The target was the DoxX protein from Actinomycetes.

Target sequence: MKLRNLPTRLATGAFILHSGLEKWRGDEATAQALHGMASGTFPVLKGLRPTEFLRTLSVGEIALGAALLSPTVSTGVAGAALTGFSGSLLATYLRTPGLTKPGSVWPTPDGLGISKDVWMLGIGLGLLADALTRSAAEKLPTRS

Starting minibinder sequence: PESPDQEERNTRAAYEAILAFAGFVIGVAIVADPDASDELKRRAAISGTENLRLFVEVNDRADQ

All structures and changes in binding described here came from prediction, and none was measured.

The first mutant changed N to V at position 59 of the binder, and it ranked lower than the starting sequence. N59, on helix 2, had rested against target F42 and V44 and hydrogen bonded to the backbone of V44. Valine has no side-chain group that can make that bond, which may be why the mutant could not be placed reliably on the target.

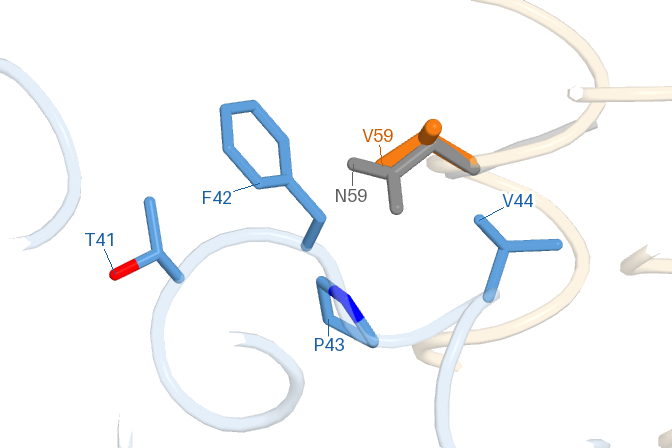
N to V at position 59, overlaid on the parent's pose, with the old side chain in gray, the new one in orange and target T41, F42, P43 and V44 in blue. Throughout, dashed lines are the polar contacts of just the one model drawn; a bond that most other predictions lack is treated as absent in the text.

N to H at position 59 also underperformed in silico, and its binding mode was uncertain. Histidine can donate a hydrogen bond, so polarity alone was apparently not enough. Its rigid ring may have been unable to present a donor to the target V44 backbone the way the amide did.

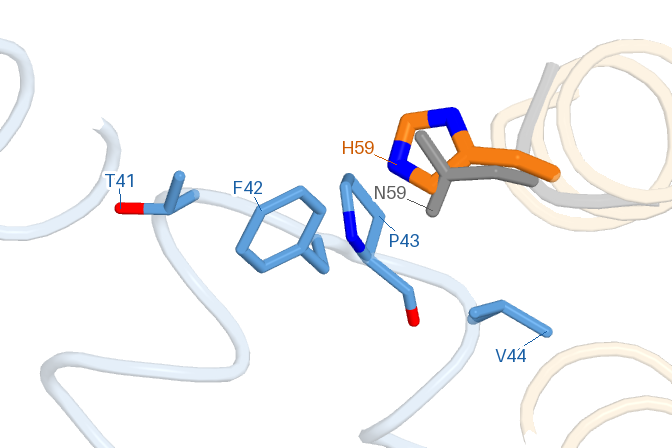
N to H at position 59, beside target T41, F42, P43 and V44.

With I to L at position 26, on helix 1, the modelled interface improved, and this mutant became the parent sequence. Neither residue kept up a contact with the target in this comparison, so the contacts did not explain the gain. Leucine generally suits a helix better than the beta-branched isoleucine, which could have contributed.

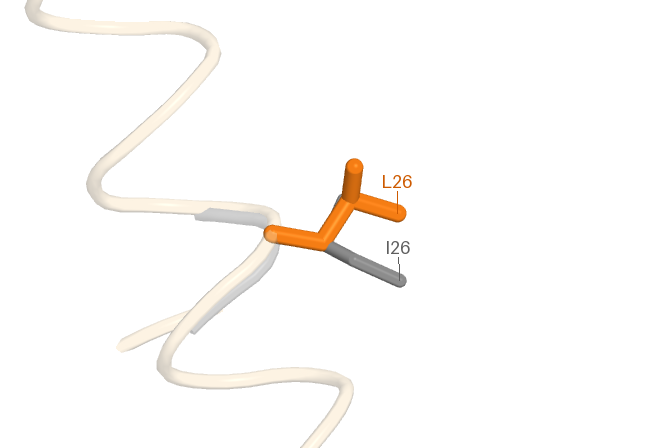
I to L at position 26, with no target residue near enough to draw.

The next mutant combined A to G at position 29 with D to A at position 63, and it was predicted to bind much more tightly. On helix 1, A29 had leaned on target V77, whereas G29 only grazed G76, V77 and A80. On helix 2, residue 63 lay against target P43 before and after. Glycine may have let the two proteins' helices sit closer, and alanine removed a charge from beside a nonpolar ring, but the effects could not be separated. Both mutations joined the parent sequence.

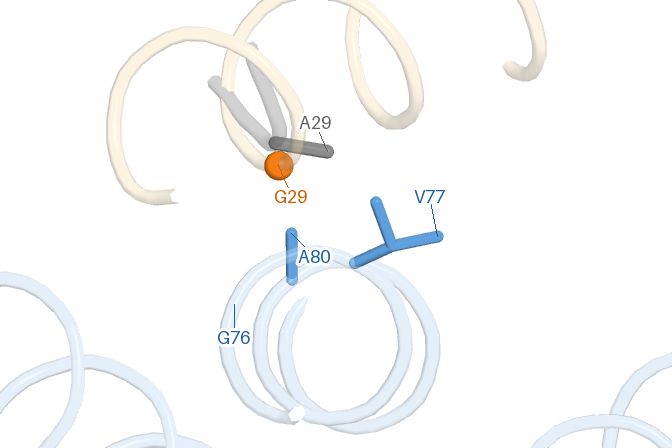
A to G at position 29, facing target G76, V77 and A80.

V to L at position 58 outperformed that parent sequence in silico and was kept too. This helix 2 residue only brushed target V44 in either form, so no new contact accounted for the result. As at position 26, replacing a beta-branched residue with leucine may have favored the helix.

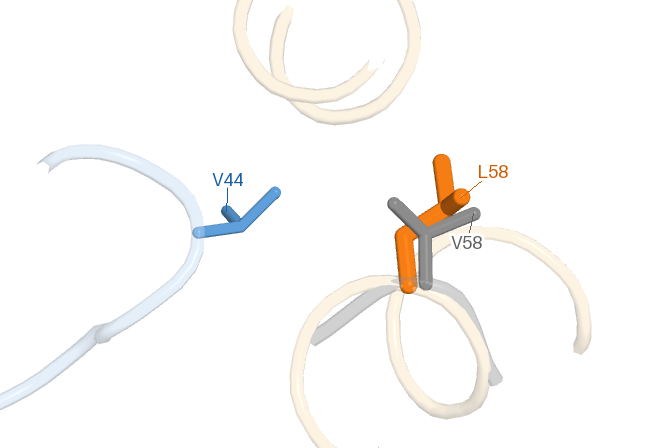
V to L at position 58, near target V44.

Pairing Y to F at position 15 with A to L at position 32 gave a mutant expected to be a weaker binder. Both helix 1 positions kept their target partners, L48 and L132 respectively, but binder V28 lost its contact with target L128. The larger leucine may have propped the helices apart, although the missing tyrosine hydroxyl could also have mattered. Neither mutation was retained.

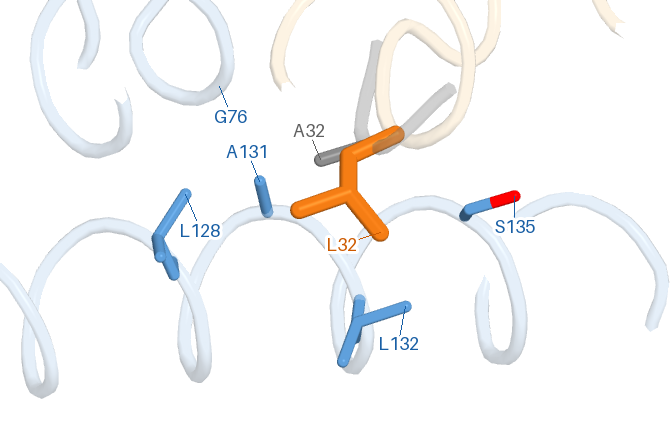
A to L at position 32, among target G76, L128, A131, L132 and S135.

The modelled interface deteriorated sharply with F to R at position 21. In the middle of helix 1, the phenyl ring had covered target G84, where the lack of a side chain leaves room for a flat group. Arginine instead hydrogen bonded to the G84 backbone and to target S88. Those bonds presumably did not repay the loss of aromatic packing and the cost of partly burying a charge.

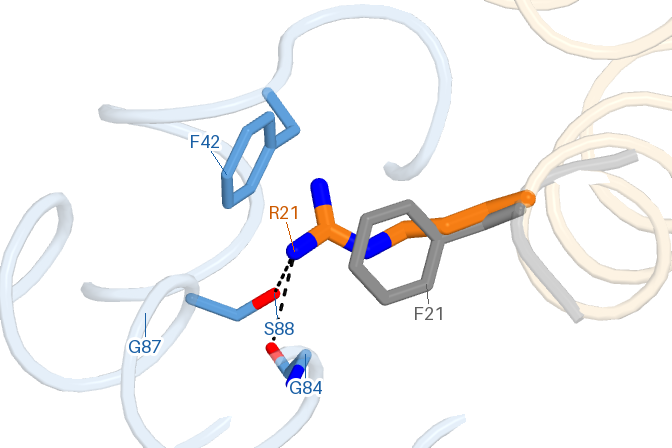
F to R at position 21, with target F42, G84, G87 and S88.

D to T at position 33 left the ranking essentially unchanged. In the loop between the binder's helices, D33 had made only glancing contact with target S74 and S135, while threonine settled against S74 and hydrogen bonded to it. A bond like this may do little more than replace one to water. The parent sequence kept D33.

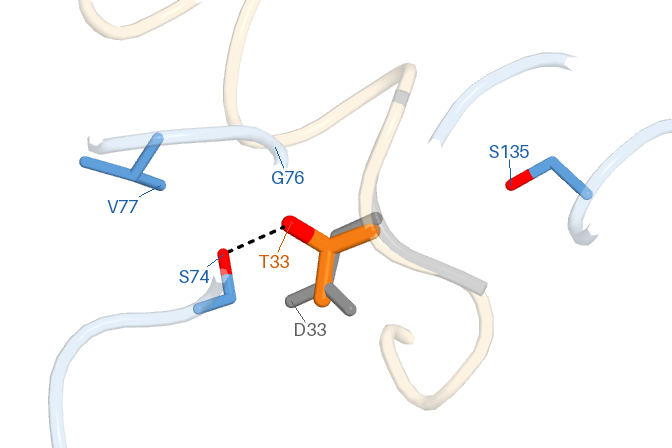
D to T at position 33, near target S74, G76, V77 and S135.

G to I at position 29 ranked far lower. Isoleucine pressed against target V77 and A80, which glycine had only skimmed, but the contacts changed elsewhere too. Binder V25 lost target A81, P34 lost target R134 and D35 moved away from the like-charged target E138, while N59 picked up target P43. This suggested that the bulky side chain acted as a wedge and shifted the whole binder.

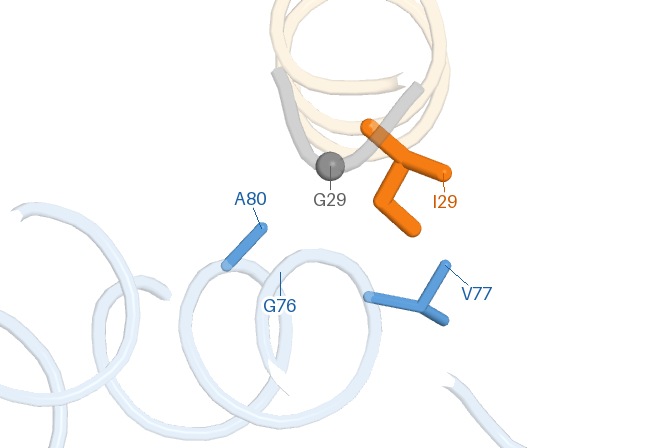
G to I at position 29, opposite target G76, V77 and A80.

A mutant with N to I at position 59 was predicted to bind far more weakly, and no dependable arrangement of the complex emerged. Like valine, isoleucine might seem a natural neighbor for target F42 and V44. It is also beta-branched and cannot hydrogen bond to the V44 backbone, and extra hydrophobicity apparently did not compensate.

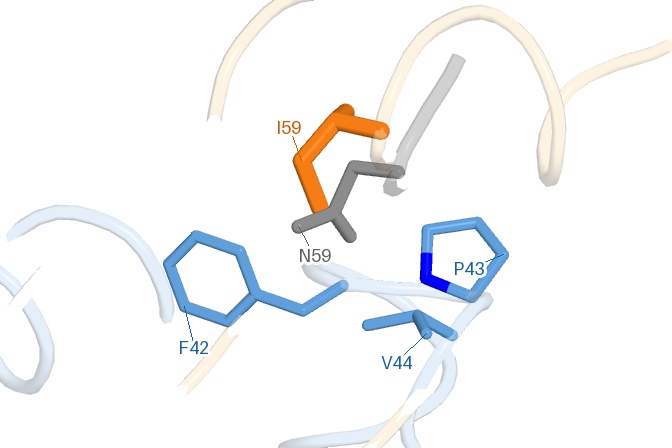
N to I at position 59, alongside target F42, P43 and V44.

E to K at position 16 performed about the same as the parent sequence in silico and was not carried forward. Neither side chain at this helix 1 position engaged the target consistently, which probably explained why even a charge reversal was tolerated.

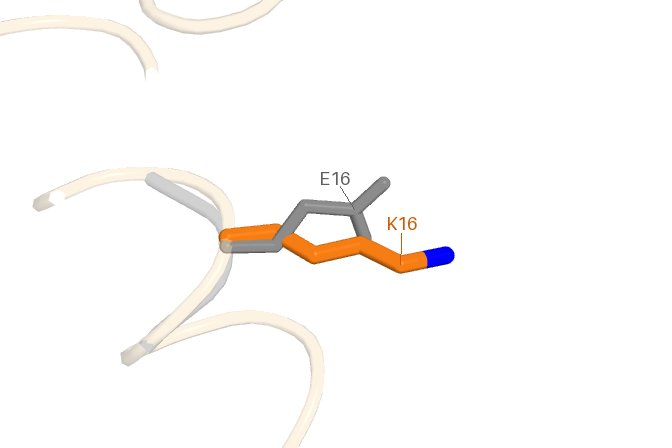
E to K at position 16, with no target residue within drawing range.

A to V at position 62 was expected to make a much weaker binder. Near the end of helix 2, both residues sat against target P43 and V44. The only other difference was that binder D35 no longer lay near target E138, which should if anything have eased repulsion. The contacts therefore gave no clear cause, though valine may have been too wide for the spot or less suited to the helix.

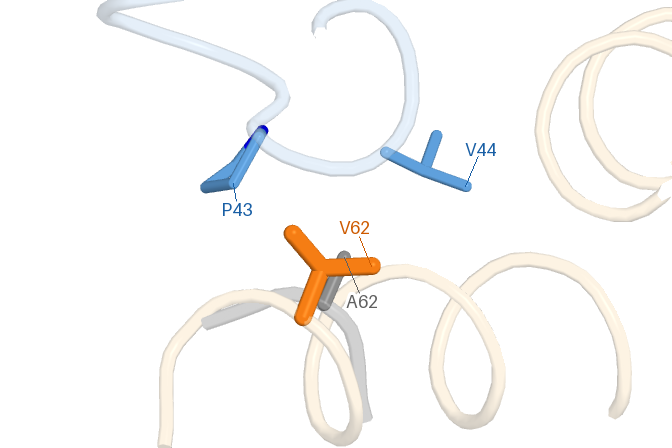
A to V at position 62, next to target P43 and V44.

Combining A to G at position 13 with N to V at position 59 produced a mutant that ranked far lower. A13, on helix 1, had been in marginal contact with target V44, whose backbone N59 bonded to, and the double mutant had no trustworthy docked position. Valine at 59 had already been unfavorable alone in the starting sequence. Glycine might have loosened helix 1 as well, but its share was unknown.

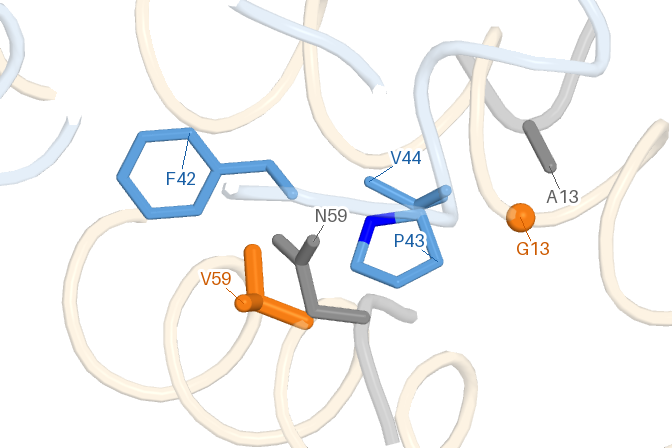
N to V at position 59 and A to G at position 13, with target F42, P43 and V44.

A to M at position 14 underperformed badly in silico. The alanine methyl on helix 1 had been tucked against target G47 and L48, and with methionine the binder's placement became uncertain. The likeliest reading was that the helix passed too close to the target here to accommodate a long side chain.

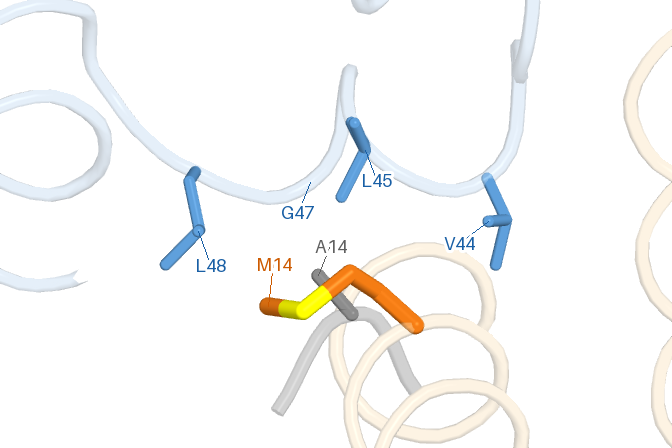
A to M at position 14, by target V44, L45, G47 and L48.

With A to I at position 62, the modelled interface deteriorated greatly. Isoleucine touched the same target residues as alanine, P43 and V44, so no lost contact explained it. Taken with the valine result, this suggested that the position needed a small, helix-friendly residue, although size and beta-branching could not be told apart.

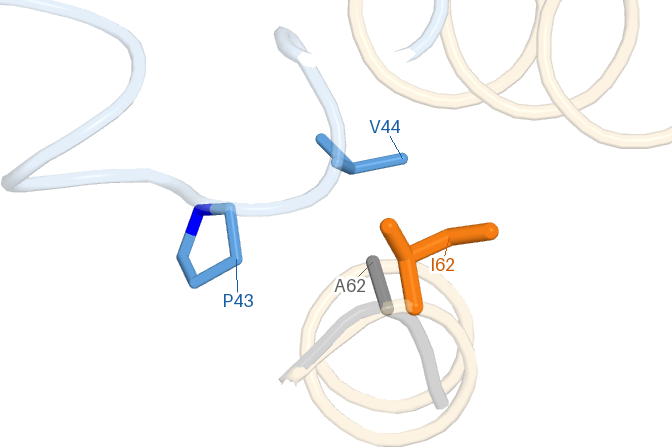
A to I at position 62, against target P43 and V44.

Another mutant carried G to I at position 29 together with P to H at position 34, and it was predicted to bind much more weakly. The loop proline had lain against target R134 and S135. Histidine instead contacted target S135, A136 and K139 and hydrogen bonded to the L132 backbone. I29 again met target V77 and A80, and N59 gained target P43, but V25 came off target A80 and A81, and V28 off target L128. Since I29 alone had been very costly, it was the probable cause, and the new loop contacts did not rescue it.

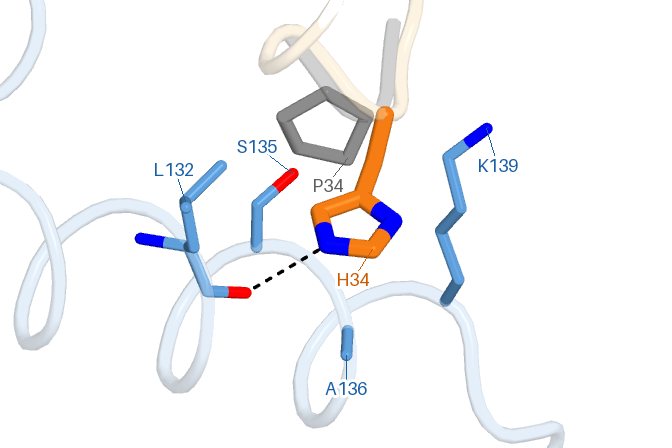
P to H at position 34, with the parent binder overlaid on the mutant's pose, near target L132, S135, A136 and K139.

N to Q at position 59 ranked about level with the parent sequence, which kept its asparagine. Glutamine no longer packed against target V44, but it preserved the contact with F42 and the hydrogen bond to the V44 backbone. Set beside valine, isoleucine and histidine, this pointed to a well-placed amide as the important feature, with some latitude in length.

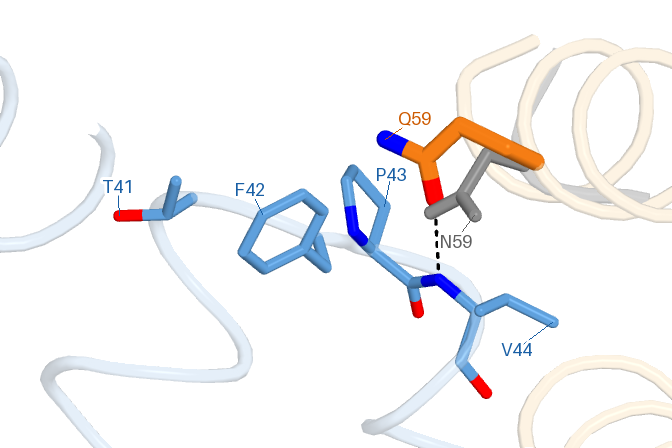
N to Q at position 59, with target T41, F42, P43 and V44.

Y to H at position 15 plus G to A at position 29 underperformed in silico. Histidine traded the tyrosine's packing against target L48 for a hydrogen bond to target E52. Alanine restored the original contact with target V77, while binder P34 lost target R134. Either reduced nonpolar contact at 15 or added bulk at 29 could have been responsible, and neither mutation was kept.

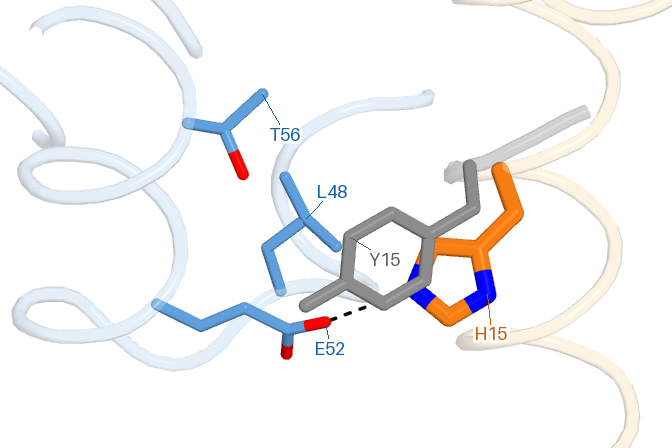
Y to H at position 15, near target L48, E52 and T56.

A to R at position 32 was expected to give a far weaker binder. Alanine had touched target L132, and arginine reached both L132 and L128. Meanwhile binder V28 lost target L128, P34 lost target R134, and D35 drew away from target E138. The V28 contact had also vanished in the mutant with leucine at 32, so bulk here probably disrupted neighboring packing, and a charge between leucines may have added to the cost.

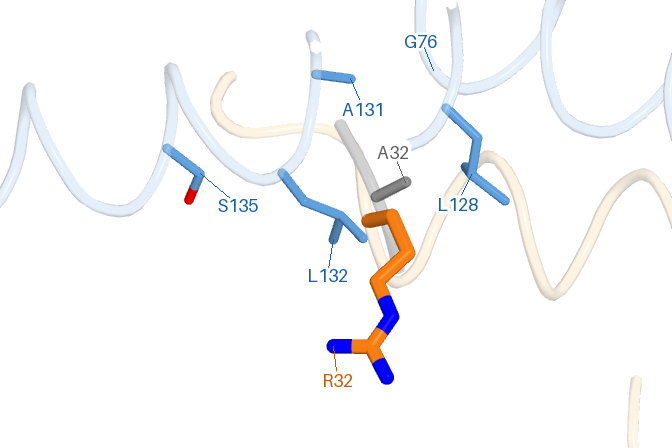
A to R at position 32, surrounded by target G76, L128, A131, L132 and S135.

The best sequence overall ranked far higher than the start. It carried I to L at position 26, A to G at position 29, V to L at position 58 and D to A at position 63.

Final sequence: PESPDQEERNTRAAYEAILAFAGFVLGVGIVADPDASDELKRRAAISGTENLRLFVELNDRAAQ

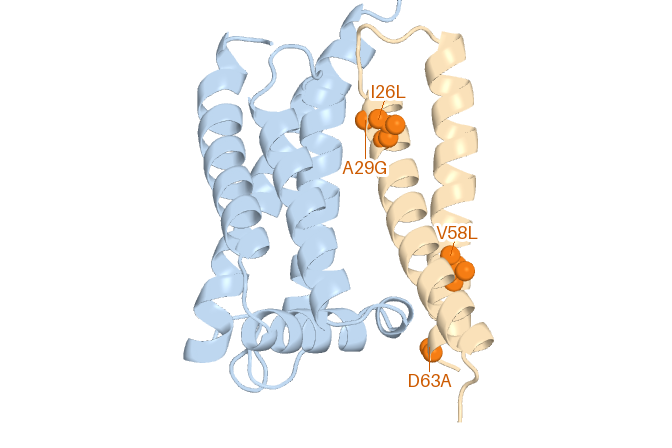
The final complex, with the target in pale blue, the binder in pale orange and the side chains that differ from the start as orange spheres.

For this target, the predictions favored a close-fitting, mostly nonpolar interface. On binder helix 1, T11 hydrogen bonded to the target G47 backbone, while A14, Y15, A17 and I18 covered the target stretch from V44 to L48. Farther along, F21 lay over target G84, and V25, V28 and A32 met target A80, A81, L128 and L132, followed by the loop residue P34 against target R134 and S135. The preferred pattern was an aromatic ring at 21 with very small residues at the apparently tight spots: alanine at 14 and 32, and glycine at 29. Leucine was favored at 26, where it touched target V77 in the final model.

On helix 2, F55, N59, A62 and A63 gripped target F42, P43 and V44. Here the predictions favored asparagine or glutamine at 59 to bond with the target backbone, alanine at 62 and leucine at 58. Alanine at 63 was supported only in combination with glycine at 29.

The things to avoid, by these predictions, were larger side chains at binder positions 14, 29, 32 and 62, arginine in place of the ring at 21, and loss of the amide at 59. None of the mutants that added a hydrogen bond ranked higher, so the models favored preserving the snug fit and the existing bond to target V44 over reaching for new polar contacts.